# Side-chain replacements in a minibinder against a Eubacteriales metallophosphoesterase

A loop tryptophan, set among methionines, histidines and other aromatic residues, was the most distinctive feature of the site studied on this metallophosphoesterase from Eubacteriales. The structures and binding effects described here were all predicted by computation, and none was measured.

Target sequence: MAILAISDLHLSLSTDKPMEVFGSQWENYTFRMRENWNQVVQPEDLVLIPGDISWAMYLQETAADLAYIHSLNGQKILLRGNHDYWWTTLNKMENFVQEKGFDTLHFIKNTAFLWEDTAICGTRGWTIPKGGASAEDRKIYERERQRILLSLEDARRQHPRRILVALHYPPMEKDALLPGFMDILQEYGVSQCVFGHLHAAAHKFAPQGIVDGVRLRLVSCDYLNFTPVLIQN

Starting minibinder, 80 residues: DDFDDLDDENVDPDSEEGDARRELRKALRILKAAKKLGFTKEDFEGEKLEKGIKKLKKLIRSLGYHIDLDPFVVFVPGEL

Co-folded model of the target and the binder:
């Protein structure tokens, strides 16, 4: 039962908002991604989807987008990105997917998801404040640090053998003075952190490799050529 | 405007629900400013995307905002 990851699906199946306006790599991508996904993901596998899932504004408008994800192989762990305007309380989202029969979809919201002996934790994250950062950005950053701590404490109570973290934003920024999320990840003994948010030319700025004992990986779908990547066997 | 109905006074402003509503309101303000200054979808299509984003960042800073934009902020349903 493998664990894979892919993020930033940017689905808009209920609206006329074609992603190909941003580049030809997005042409017919939902068809190609379904083919690639089902070729590498088995029905018993887990797929982490760290954010920017759907362009819907309200939960009830997500049905086609979530049905698309549900129809793909595996169990899916969803977390919020900065463009998931439809995201709401855990109870409302869980009731919605239950009513629609989307029983392969699971949400992380200040919680941990236990998969065998591995705990899956996550939050959106945020940009790491620099000199000149607004008070609002600093407040959001600190709130996201508290949210990942809540998720990790929930995991700790379940005594996992391993912890994987999914963030929508990168956990660190090269040459930043603040640690971002790396101090927290290191303190909790996190083995890997997957993240998205970065697209196109921005892919080259992704902090990847082993940093402070944590393996960091960019999993934006356009970076992955619309194919989930293996995180853990 | 359906977006004006996003202000629910019963939503905890520090919750993830509150965050999502604030993020949408910010995106709509940015798009409204861009539209007023003559930006269109064509300014962000294909190879123009990075140049369009660079122009938009300059505009937003000139209005006194410090916003870290991603390339898709201009793609809010129904506005551009």

Each candidate carried one replacement in the binder and was compared with the baseline, the best design up to that point. The starting design could not be placed on the target with confidence.

## Binder loops and helix 2

Ser15→Glu altered a loop residue with no reliably known contacts. The variant was predicted to behave as a compromised binder and was dropped. Its placement also remained uncertain, so no contact could explain the loss.

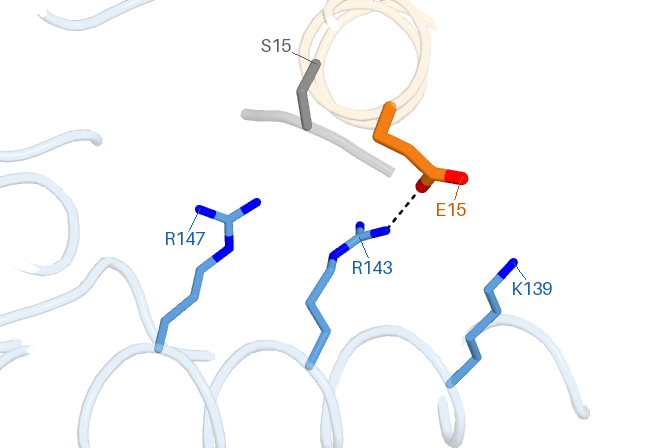
Ser15→Glu with target Lys139, Arg143 and Arg147, showing the old side chain in gray, the new one in orange and target residues in blue. Each close-up shows one of several predicted models, with close polar atoms joined by dashes; a bond that most other predictions lack is treated as absent in the text.

Lys41→Asp reversed the charge at another loop position whose partners were unknown. Its computed effect was to reduce binding. No dependable pose emerged to suggest why, and lysine was retained.

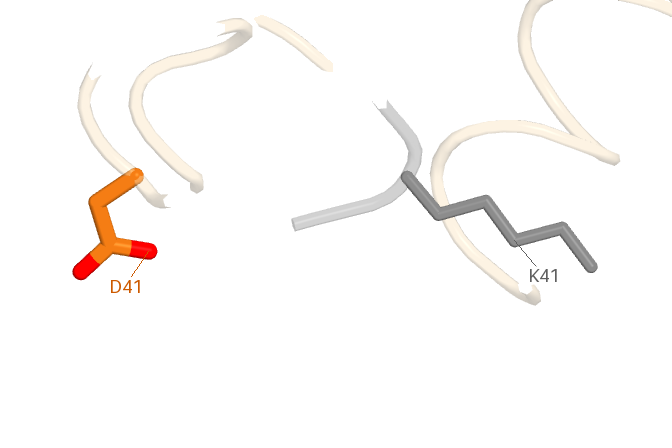
Lys41→Asp, with the old binder laid onto the new pose and no target residue close enough to draw.

Lys26→Glu reversed a charge in helix 2, again without established contacts. The predictions indicated that it may render the binder less potent than the baseline. The pose stayed unresolved, and the starting design was kept.

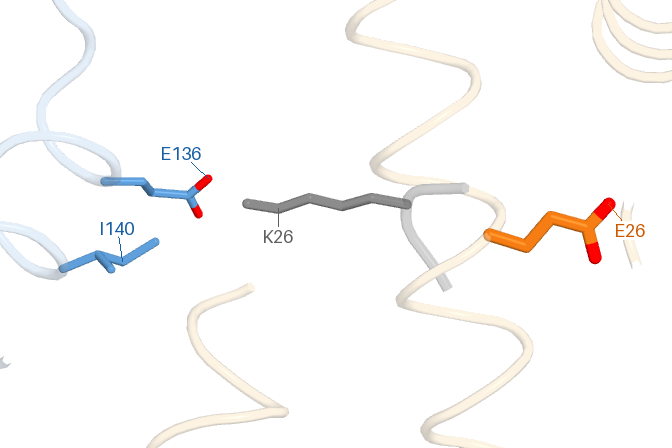
Lys26→Glu with target Glu136 and Ile140.

## Helix 4 and the Trp55 region

Pro71→Met replaced a proline in helix 4 that had no assignable contacts. The predicted outcome for target engagement was a large improvement, and this candidate became the baseline. The binder now had a credible pose, with Met71 against target His10, Met19, Phe22, Trp55, His83 and His199. A flexible, nonpolar side chain probably suited this ring-lined pocket, and removing proline may also have steadied the helix.

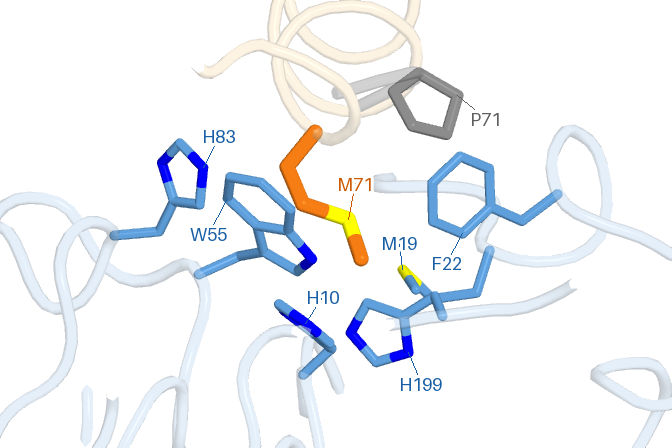
Pro71→Met with target His10, Met19, Phe22, Trp55, His83 and His199, the old binder laid onto the new pose.

## Helix 2 along Tyr85 and Arg80

Leu24→Arg changed a residue resting on target Met57, Tyr58 and Tyr85. The modelled variant engaged the target about as strongly as the baseline did and was not adopted. Arginine kept these contacts and added a hydrogen bond to the Tyr85 backbone. Its aliphatic stem presumably stood in for leucine.

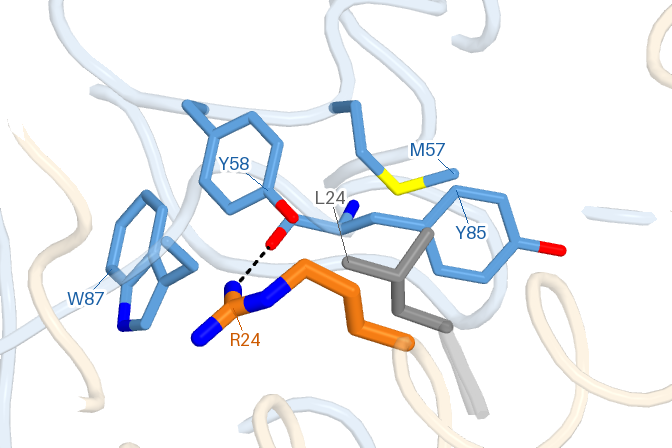
Leu24→Arg with target Met57, Tyr58, Tyr85 and Trp87.

Ala20→Thr enlarged a side chain lying against target Tyr85 and Trp87. It yielded a predicted binder equivalent to the baseline, so alanine stayed. Threonine touched the same residues, suggesting room for a modest increase in size.

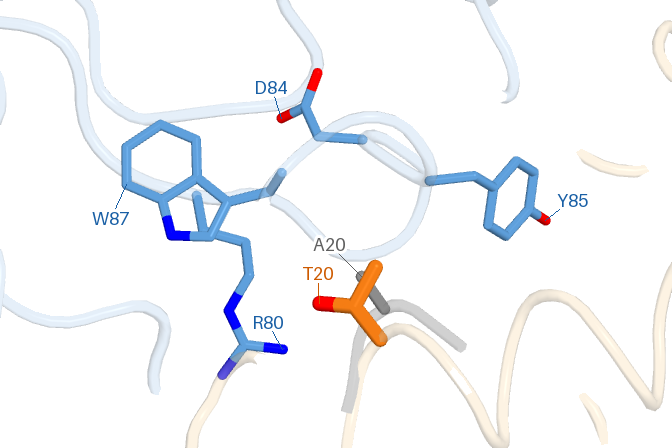
Ala20→Thr with target Arg80, Asp84, Tyr85 and Trp87.

Glu16→Asp shortened an acid that formed a salt bridge with target Arg80 and a hydrogen bond with Trp87. The variant behaved much like the baseline in the predictions and was set aside. Aspartate paired with both Arg80 and Arg147, but lost the hydrogen bond and approached the target's like-charged Glu144. These effects may have cancelled.

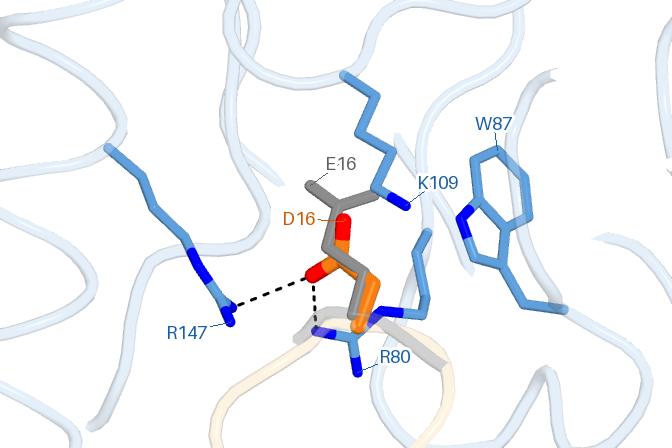
Glu16→Asp with target Arg80, Trp87, Lys109 and Arg147.

Ala20→Leu placed a bulkier group where alanine met target Tyr85 and Trp87. The replacement reduced predicted binding and was discarded. Leucine additionally reached target Arg80 and Asp84, while binder Asp19 and Glu23 lost their packing against Arg80 and Tyr85, respectively. Since threonine had been tolerated, leucine was probably large enough to displace its neighbors.

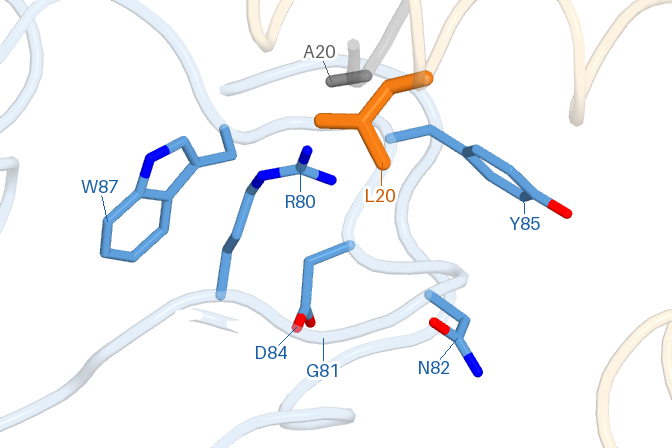
Ala20→Leu with target Arg80, Gly81, Asn82, Asp84, Tyr85 and Trp87.

## Helix 3 at Val21

Leu49→Ile altered a helix 3 residue in contact with target Val21. The binder was expected to remain about equally potent, and the baseline stood. Isoleucine preserved the contact, which apparently accepted either branching pattern.

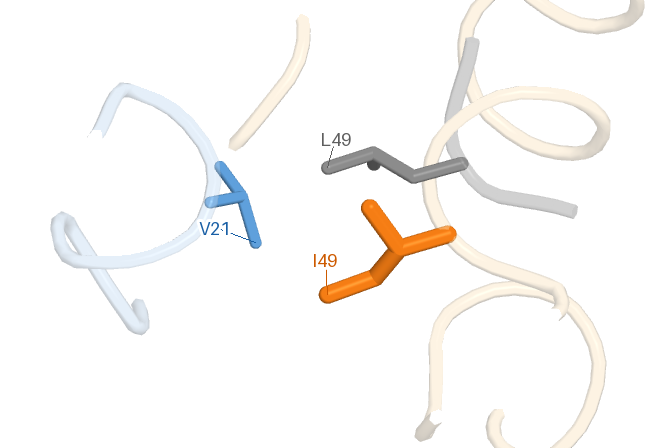
Leu49→Ile with target Val21.

## The arginine cluster and helix 1

Asp19→Trp removed a helix 2 acid that formed salt bridges with target Arg80, Arg124, Arg143 and Arg147, close to Glu144. The computed outcome was a loss of engagement, and aspartate was kept. Tryptophan lay instead on target Glu136 and Ile140, and binder Glu16 also lost its bridge to Arg80. Neutral packing seemed a poor substitute for a carboxylate among so many positive charges.

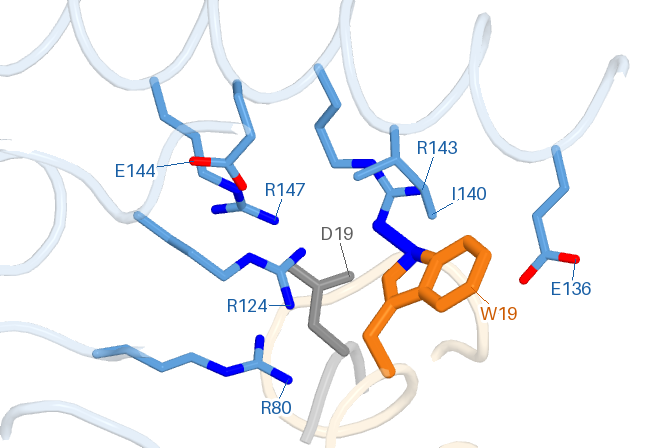
Asp19→Trp with target Arg80, Arg124, Glu136, Ile140, Arg143, Glu144 and Arg147.

Leu6→Phe changed a helix 1 residue with no persistent target contact. The variant was predicted to engage the target as strongly as the baseline did and was not carried forward. Phenylalanine only grazed target Lys92, probably too lightly to matter.

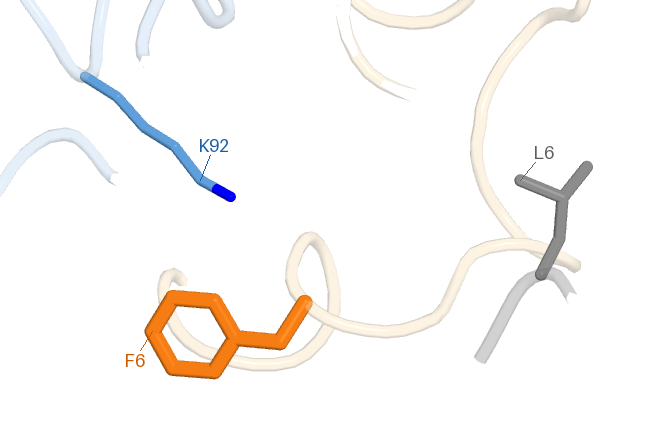
Leu6→Phe with target Lys92, the old binder laid onto the new pose.

## Helix 4 and the Met57 surface

Pro77→Met replaced a helix 4 proline that made no consistent contact with the target. It yielded a far tighter predicted binder, which became the baseline. Met77 settled on target Pro18 and Val21, likely extending the hydrophobic interface, and the helix may again have benefited from losing a proline. Binder Glu17 also exchanged target Thr88 and Lys92 for Thr89 and Lys109, but the same shift had accompanied Leu24→Arg and Leu49→Ile without benefit.

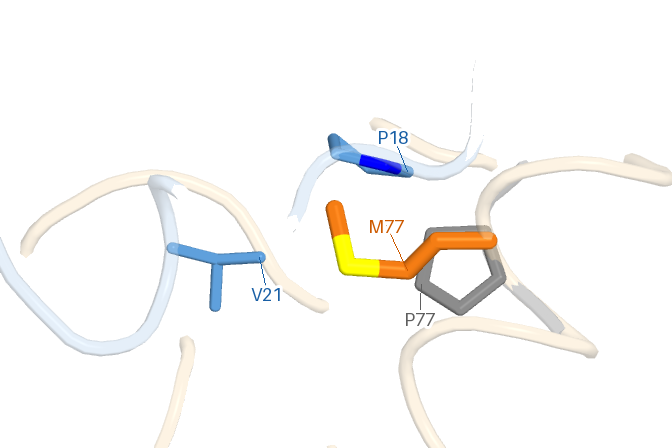
Pro77→Met with target Pro18 and Val21.

Phe72→Leu removed an aromatic ring that lay against target His83. The modelled variant behaved as a binder equivalent to the baseline, and phenylalanine remained. Leucine maintained the contact, suggesting that a ring was not essential there.

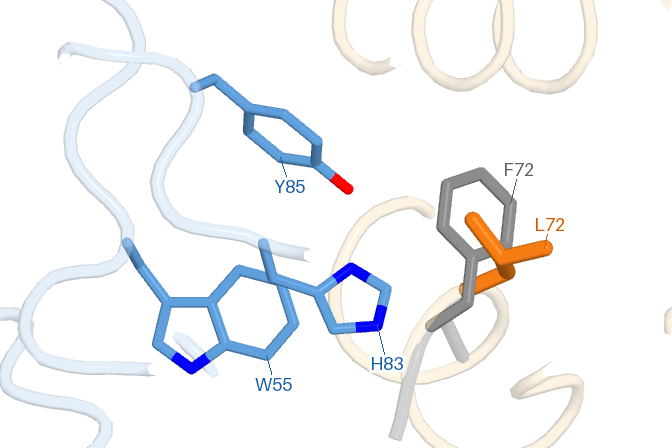
Phe72→Leu with target Trp55, His83 and Tyr85.

Leu24→Arg was revisited in helix 2 of the baseline carrying both methionines, where leucine still touched target Met57, Tyr58 and Tyr85. It left predicted binding essentially as it was and was not adopted. Arginine retained the packing and hydrogen-bonded to the backbones of Met57 and Tyr85. Meanwhile, binder Leu49 lost contact with target Val21, and binder Glu79 with Met57, possibly offsetting any gain.

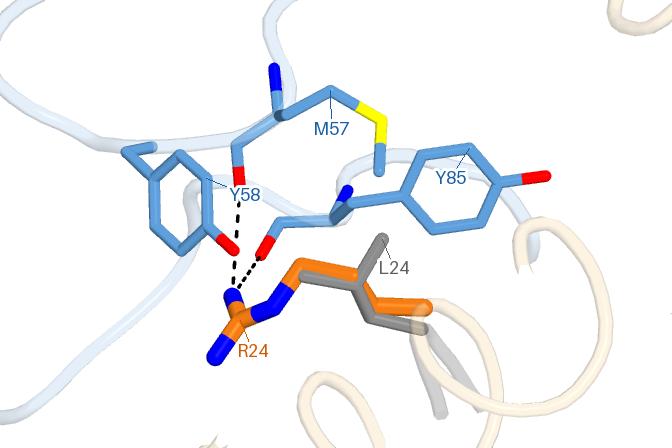
Leu24→Arg with target Met57, Tyr58 and Tyr85.

Glu79→Met replaced a helix 4 acid that packed against target Lys17 and Met57 and formed a salt bridge with the lysine. The predictions suggested that it may render the binder less potent, and the baseline was kept. Methionine preserved the packing but could not pair with the charge, and binder Met77 lost contact with target Pro18. Either loss could have contributed.

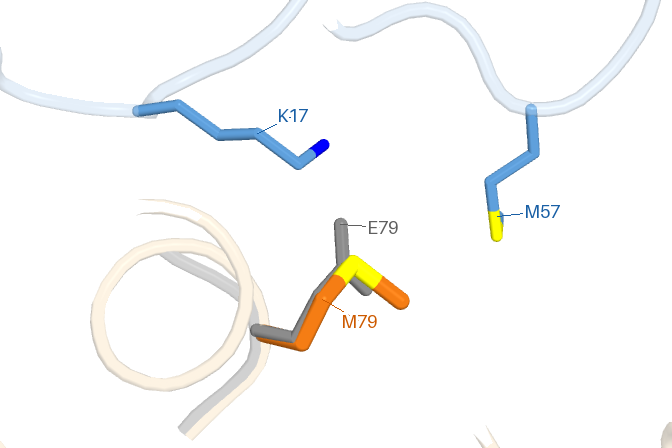
Glu79→Met with target Lys17 and Met57.

## The assembled interface

The best design combined Pro71→Met and Pro77→Met. Its interface was confidently modelled, and it was predicted to bind far better than the starting design.

Final sequence: DDFDDLDDENVDPDSEEGDARRELRKALRILKAAKKLGFTKEDFEGEKLEKGIKKLKKLIRSLGYHIDLDMFVVFVMGEL

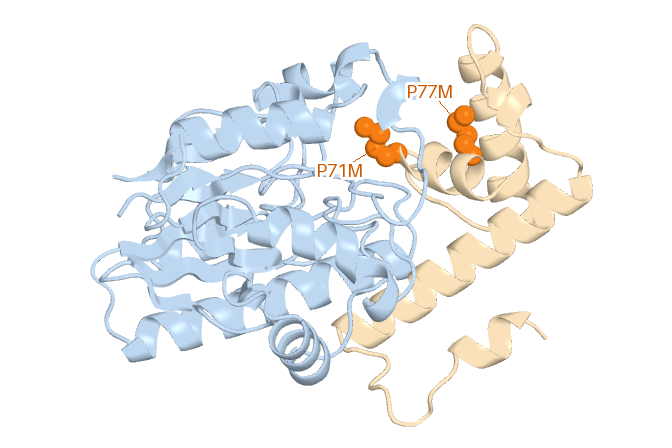
The final complex, with the target in pale blue, the binder in pale orange and side chains differing from the start as orange spheres.

The predictions favored nonpolar side chains along binder helix 4. Methionine was preferred to proline both at position 71, in the target pocket around Phe22 and Trp55, and at position 77, over target Pro18 and Val21. Binder Val73, Val74 and Phe75 added to this surface, although they were not varied.

At the charged regions, the predictions favored acids: binder Asp19 within the target's arginine cluster, glutamate or aspartate at position 16 beside it, and Glu79 opposite target Lys17. Position 20 suited a small residue against target Tyr85 and Trp87, whereas positions 24, 49 and 72 tolerated the alternatives tried without gain. The changes to avoid, by these predictions, were leucine-sized bulk at position 20 and hydrophobic replacement of the acids at 19 and 79. Acids at positions 15, 26 and 41 were also disfavored, although they were assessed only before a reliable pose existed.